A binder for this site on the YCII-related domain-containing protein faces a mixed chemical problem. The surface is mostly helical, with nonpolar side chains lying among acids and bases, so covering the former means approaching charges that are costly to take out of water. Nothing here has been assayed: all structures and effects on binding are a model's predictions.

Target sequence: MARFVVELVFGDNVDDRLAARPAHRDYLATLVDQGRLLVSGPYTDQSGAVLVYEVADEAELRELLAADPYTPAGVVAETRVHEWQTVMGSWLKD

Starting minibinder, 85 residues: SRPLSQEEFKQLIDRIIELAKKIGTKDAQDLAKLIEKHYADFLEVAKVKPGKTLEEYGRILAKFFKNDPKKLKVFEAIMGEIINQ

Computed backbone of the complex, before any changes:
Amino acid sequence: MARFVVELVFGDNVDDRLAARPAHRDYLATLVDQGRLLVSGPYTDQSGAVLVYEVADEAELRELLAADPYTPAGVVAETRVHEWQTVMGSWLKD
Amino acid sequence: SRPLSQEEFKQLIDRIIELAKKIGTKDAQDLAKLIEKHYADFLEVAKVKPGKTLEEYGRILAKFFKNDPKKLKVFEAIMGEIINQ
């Protein structure tokens, strides 16, 4: 299993993003239930979001990003991906 | 028509849910469940786009159902009823 930090940069169409957000949140909830999304949330200024995935590899990650309802809605201007190693944090499992 | 306040917009969302439940068809029940599940996301519309009329908010909210013709049809019937009151 590998962990990836993903940053979404939102485009300018706030109406389209608001309209797509229920489906996006339903989709993310399924990934949380499957253990494939560890945490996610938008920046407080709503300019983007950070998500941390745990998946088999980058190919699986790319499939999950493509399936996100935000993708066909055209509301993500840029997606930034970095494979990530969790070293420490207060919410880490032992 | 006149701009809605935040409280009047909340009342609009609540009224849509109420009328959907009253219709009681499967599509109308599914519409009500969707709005209830995502209530905060629906309420956010008036925070992001304040001061719109009933008709304007109806058009903005319709975008939530653009890919779901069954829910869109029920939603538009409900909005037509509300606008005609």
């Amino acid at each position: 299993m590998a962990r990836f930090v993903v940053e979404l940069v939102f485009g300018d169409n706030v109406d389209d993003r608001l309209a797509a957000r229920p489906a996006h949140r339903d989709y993310l909830a399924t990934l949380v239930d499957q253990g494939r999304l560890l945490v996610s949330g938008p920046y407080t200024d709503q300019s983007g979001a950070v998500l941390v995935y745990e998946v088999a590899d980058e190919a699986e990650l790319r499939e999950l990003l493509a399936a996100d309802p935000y993708t066909p809605a055209g509301v993500v201007a840029e997606t930034r991906v970095h494979e990530w190693q969790t070293v420490m944090g207060s919410w880490l499992k032992d | 028509s006149r701009p809605l306040s935040q409280e009047e917009f909340k009342q609009l969302i609540d009224r849509i849910i109420e009328l959907a439940k009253k219709i009681g068809t499967k599509d109308a029940q599914d519409l009500a469940k969707l709005i209830e599940k995502h209530y905060a996301d629906f309420l956010e519309v008036a925070k992001v786009k304040p001061g719109k009329t009933l008709e304007e908010y109806g058009r903005i909210l319709a975008k939530f159902f653009k890919n779901d013709p069954k829910k869109l049809k029920v939603f538009e019937a409900i909005m037509g009823e509300i606008i005609n009151q």

From the binder's second helix, Lys37 forms a salt bridge with target Asp26, His38 rests on Pro22 and hydrogen-bonds to Asp26, Asp41 pairs with Arg21 and Arg25, and Val48 lies against Leu18. In the following loop, binder Lys49 meets target Asp15. From the third helix, Lys63 pairs with target Asp16, while Phe64 covers Leu18, Ala19 and Pro22. Each variant carries a binder mutation and is compared with the reference, the best design so far, beginning with this one.

The K63T variant is set against the reference, and its predicted binding is inferior. Threonine has neither the charge nor the length with which lysine reaches target Asp16. That loss may explain the result, though the model cannot place the variant reliably.

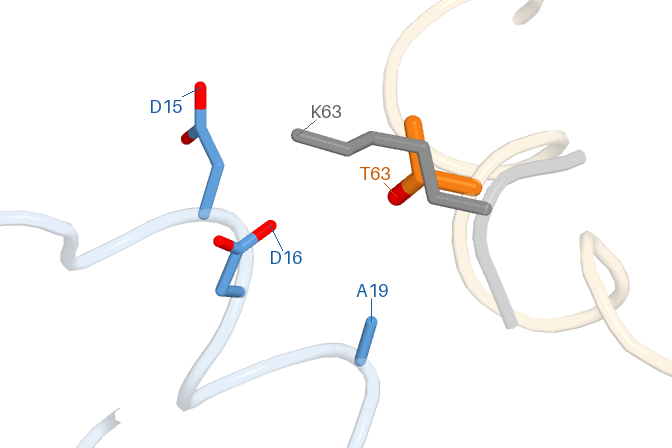
K63T beside target Asp15, Asp16 and Ala19, with the old side chain in gray, the new one in orange and target residues in blue. Throughout, dashed lines are the polar contacts of just the one model drawn; only those that persist from model to model count as bonds in the text.

K49A: predicted binding holds steady versus the reference. Alanine gives up the loop lysine's packing and salt bridge with target Asp15, while binder Val48 picks up target Val14. Either the bridge is worth little or the new contact offsets it. Lys49 stays.

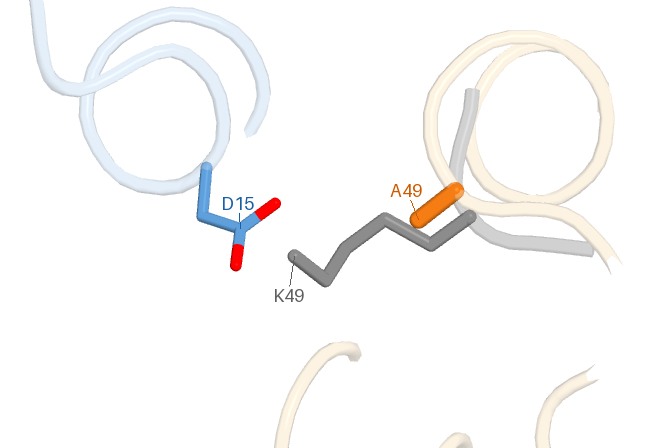
K49A beside target Asp15.

With F64L, the binder is predicted to hold the target less tightly. Leucine is still nonpolar, but probably cannot span target Leu18, Ala19 and Pro22 as the broad ring does. No dependable bound structure is available to check this.

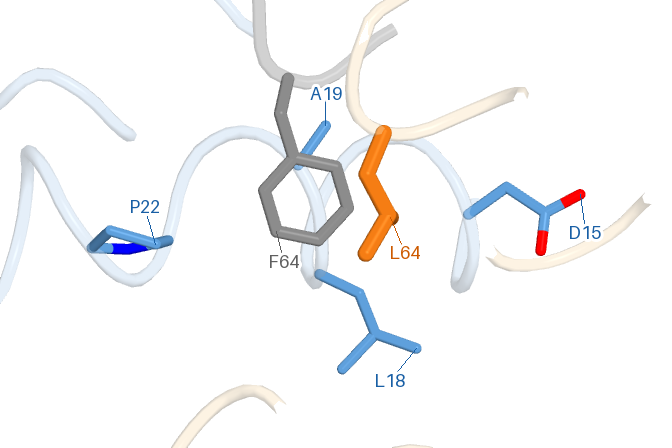
F64L with target Asp15, Leu18, Ala19 and Pro22.

Taken on its own, V48I is predicted to favor binding. Isoleucine keeps valine's contact with target Leu18 and extends to Gln46 in a target loop, while neighboring binder Lys49 now lies against Val14 and Leu18. The extra carbon plausibly fills space that valine leaves open. V48I enters the reference.

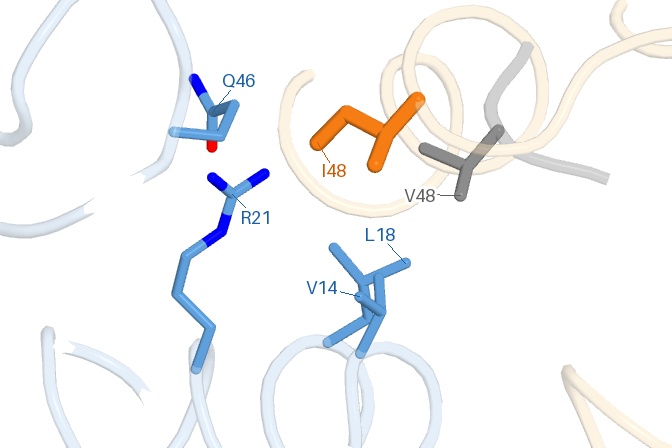
V48I with target Val14, Leu18, Arg21 and Gln46.

Set against this reference, F64Y is far inferior in predicted binding. Tyrosine adds only a hydroxyl to the ring covering target Leu18, Ala19 and Pro22, yet the model no longer settles on a complex. Burying a polar group against these nonpolar side chains is a likely cost.

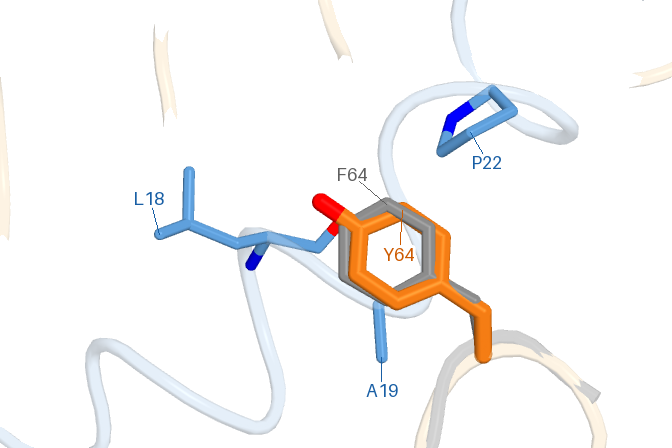
F64Y with target Leu18, Ala19 and Pro22.

K63Y leaves modelled binding about level. In the current reference, Lys63 lies against target Asp15 and pairs with its charge. Tyrosine instead contacts Asp15, Asp16 and Ala19 and hydrogen-bonds to Asp16, which seems to compensate for the lost salt bridge. Lysine is retained.

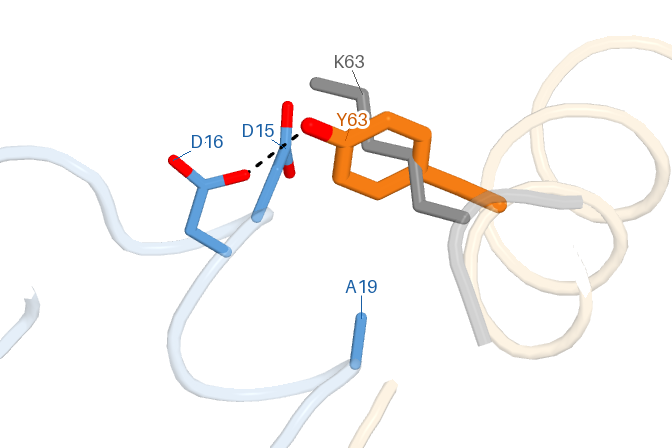
K63Y with target Asp15, Asp16 and Ala19.

With I48S, the binder is expected to bind far less tightly. Small, polar serine presumably cannot replace the hydrocarbon that isoleucine lays against target Leu18 and Gln46, although the variant's placement is too uncertain to describe.

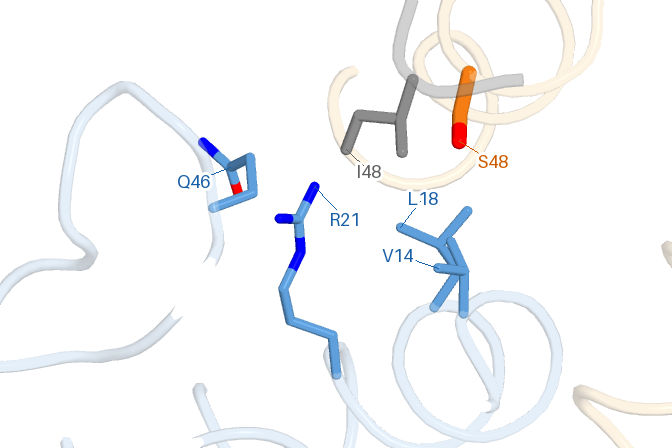
I48S with target Val14, Leu18, Arg21 and Gln46.

By itself, I48W strongly disfavors binding in the model, and no trustworthy arrangement emerges. Tryptophan has ample nonpolar surface, so the likely fault is shape: its rigid double ring may not fit where isoleucine meets target Leu18 and Gln46.

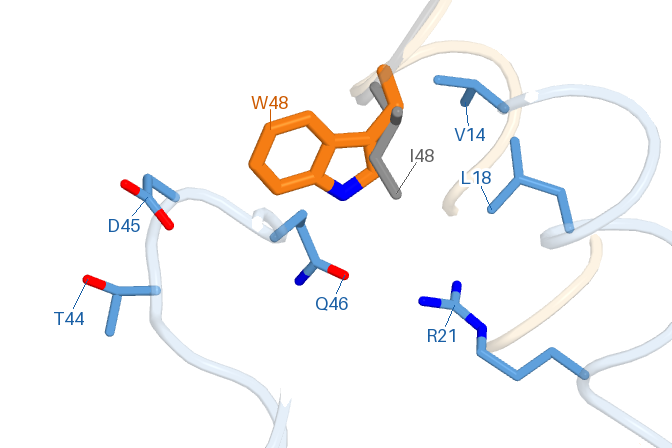
I48W with target Val14, Leu18, Arg21, Thr44, Asp45 and Gln46.

The H38R variant falls far below the reference in computed binding. Arginine might seem a natural partner for target Asp26, but histidine both hydrogen-bonds to that acid and rests on Pro22. A long, flexible chain may be unable to do both, though the new geometry is unresolved.

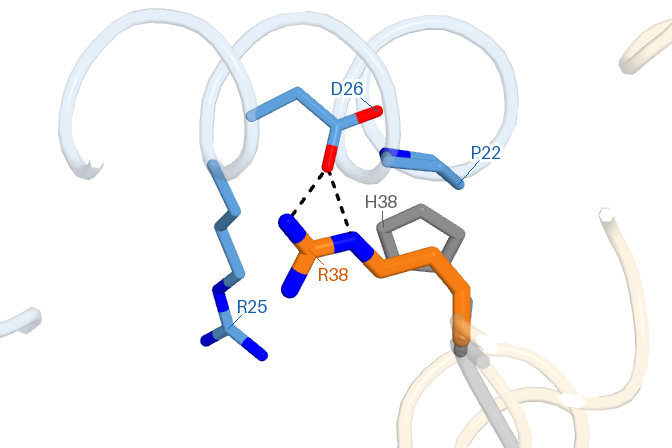
H38R with target Pro22, Arg25 and Asp26.

F64R: predicted binding deteriorates sharply. The model finds no convincing way to seat this variant. In the reference geometry, a charge would replace the ring over target Leu18, Ala19 and Pro22, whose side chains offer nothing to make up for lost hydration.

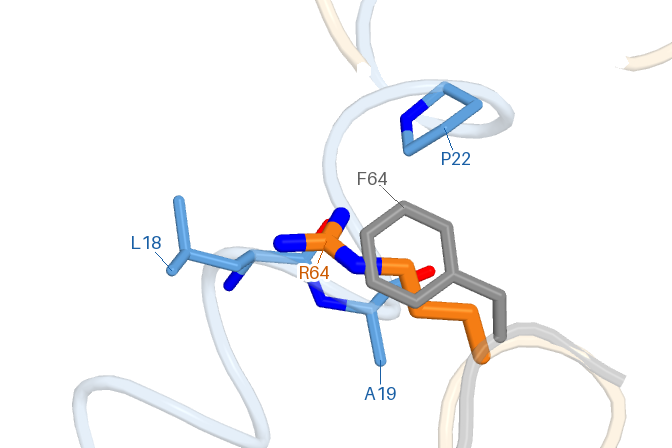
F64R laid onto the earlier design's pose, with target Leu18, Ala19 and Pro22.

With I60R, the modelled binder holds the target much less tightly. Ile60, in the binder's third helix, only grazes target Asp15, and the variant has no reliable placement, so the contacts do not explain the size of the loss. Isoleucine may support the binder's own fold.

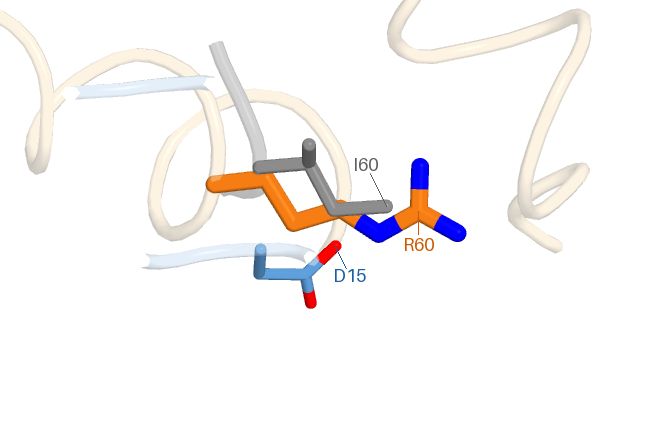
I60R beside target Asp15.

Taken alone, E44A is predicted to disfavor binding. In the reference, Glu44 on the binder's second helix forms a salt bridge with target Arg21. Alanine scarcely reaches that arginine, suggesting that the charge pair makes a useful contribution.

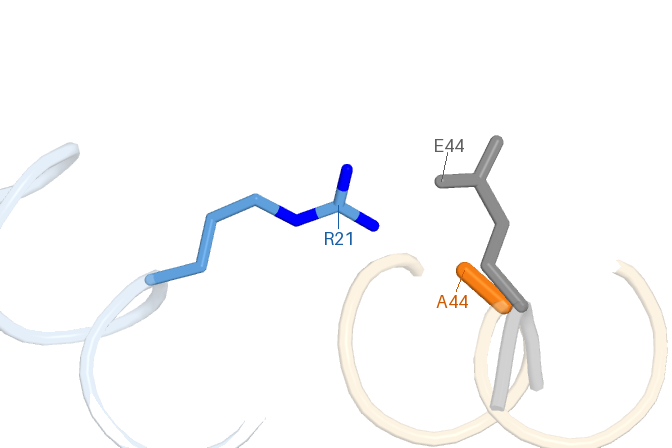
E44A beside target Arg21.

Compared with the reference, E44D has superior predicted binding. Aspartate preserves the salt bridge to target Arg21 and also nestles against its side chain. The shorter acid may lose less freedom of motion in making the same pairing. E44D joins V48I in the reference.

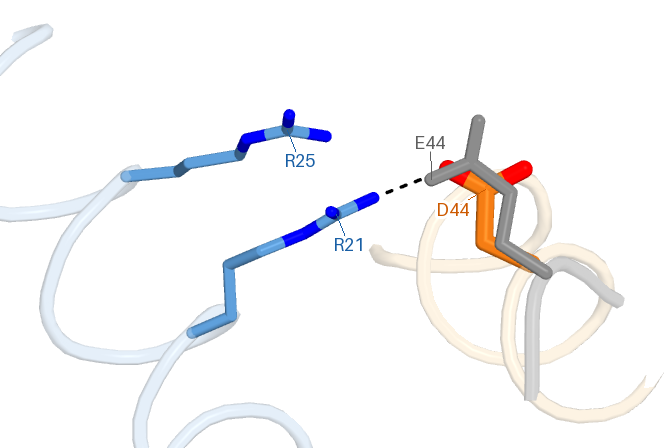
E44D with target Arg21 and Arg25.

I48H: computed binding deteriorates greatly. Histidine still touches target Leu18 and Gln46, and binder Lys63 gains a bridge to Asp16. However, binder Asp44 loses its packing against Arg21, as does Lys49 against Val14 and Asp15. A flat, polar ring seems to reach the same partners while unsettling the fit around it.

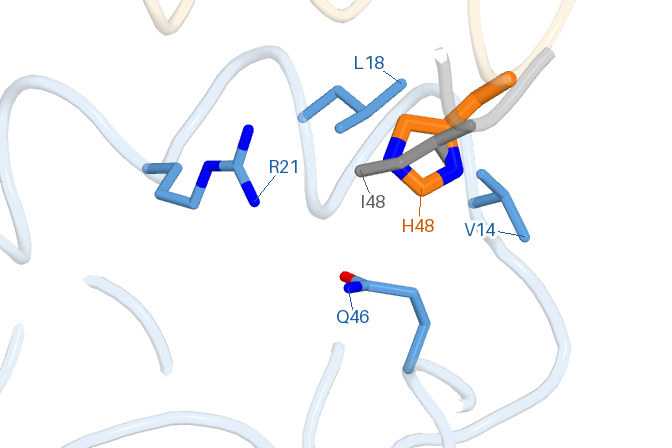
I48H with target Val14, Leu18, Arg21 and Gln46.

With K49I, the binder is predicted to bind more tightly. Isoleucine keeps the loop against target Val14, Asp15 and Leu18 but surrenders the salt bridge to Asp15. Elsewhere, binder Lys63 gains a bridge to Asp16, and Asp44 loses its packing against Arg21. A branched hydrocarbon probably suits the target's valine and leucine better than lysine does. K49I is carried forward with V48I+E44D.

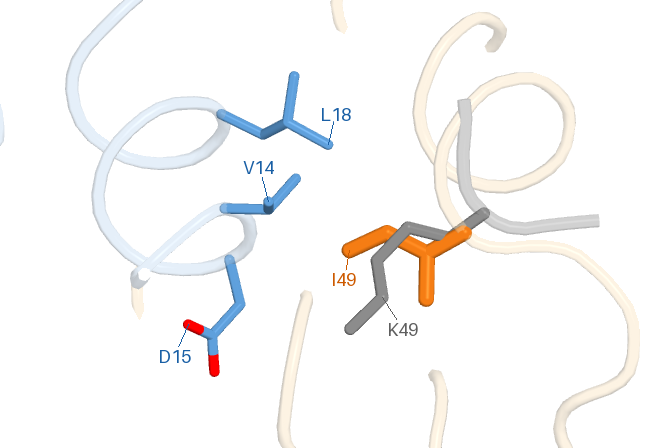
K49I with target Val14, Asp15 and Leu18.

Made on this updated reference, F64Y strongly disfavors predicted binding. Tyrosine retains the ring's contacts with target Leu18, Ala19 and Pro22 and hydrogen-bonds to the Leu18 backbone. Binder Val45 also reaches Leu18, but Asp41 loses its bridge to target Arg21. The new hydrogen bond apparently does not repay the burial of the hydroxyl and the broken charge pair.

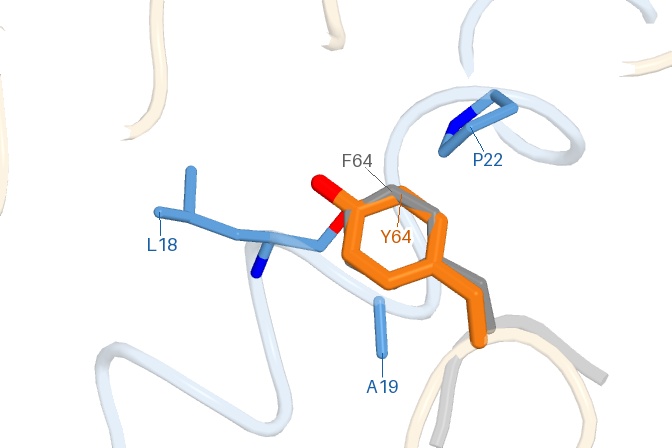
F64Y beside target Leu18, Ala19 and Pro22.

The I49L variant is indistinguishable from the reference in predicted binding. Leucine meets the same target Val14, Asp15 and Leu18, and binder Ile60 comes to rest against Asp15. This loop position seems indifferent to where the hydrocarbon branches. Ile49 stays.

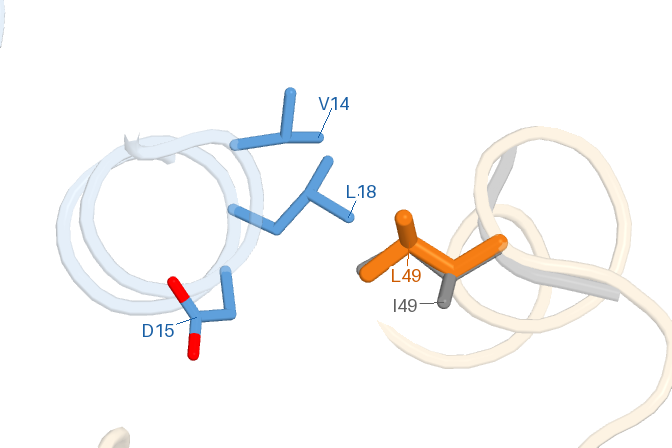
I49L with target Val14, Asp15 and Leu18.

K63R: modelled binding declines versus the reference. Lysine here bridges both target Asp15 and Asp16, whereas arginine still lies against Asp15 but pairs only with Asp16. Since the charge is unchanged, its positioning is the likely difference.

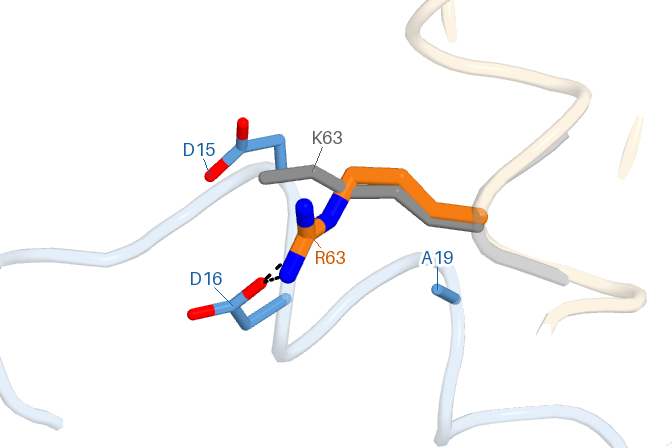
K63R with target Asp15, Asp16 and Ala19.

With F64I, the binder is expected to bind less tightly. Isoleucine keeps target Ala19 but loses Leu18 and Pro22. Binder Val45 gains contact with Leu18, while Asp41 gives up its bridge to target Arg21. As with leucine, nonpolar character seems insufficient without the ring's breadth.

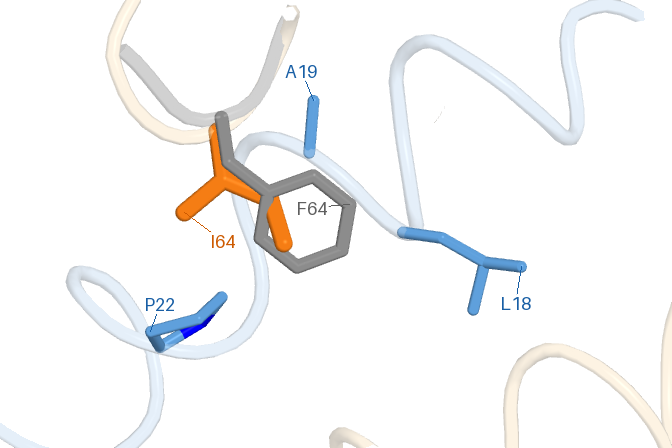
F64I with target Leu18, Ala19 and Pro22.

The best design overall is E44D+V48I+K49I, with a confidently modelled interface and far better predicted binding than the start.

Final sequence: SRPLSQEEFKQLIDRIIELAKKIGTKDAQDLAKLIEKHYADFLDVAKIIPGKTLEEYGRILAKFFKNDPKKLKVFEAIMGEIINQ

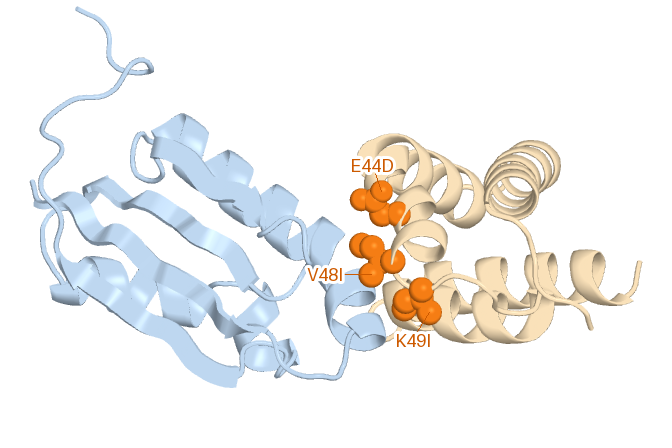
The final complex, with the target in pale blue, the binder in pale orange and the side chains changed by E44D+V48I+K49I as orange spheres.

The predictions favor closely fitted nonpolar side chains around target Leu18. Binder position 64 does best with phenylalanine, spanning Leu18, Ala19 and Pro22. Position 48 prefers isoleucine against Leu18 and Gln46, and position 49 takes isoleucine or leucine over Val14, Asp15 and Leu18.

Around this patch, they favor polar partners of the appropriate reach: aspartate at 44 for target Arg21, histidine at 38 for Pro22 and Asp26, and lysine at 63 for Asp15 and Asp16, with tyrosine comparable in the one background tried. Binder Lys37 and Asp41 pair with target Asp26 and with Arg21 and Arg25, respectively, though no variant tests their worth.

The largest predicted penalties come from tyrosine or arginine at 64, polar or oversized residues at 48, and arginine at 38 or 60, even with a target acid nearby. The predictions also argue against smaller aliphatic residues at 64, removing the acid at 44, and threonine or arginine at 63.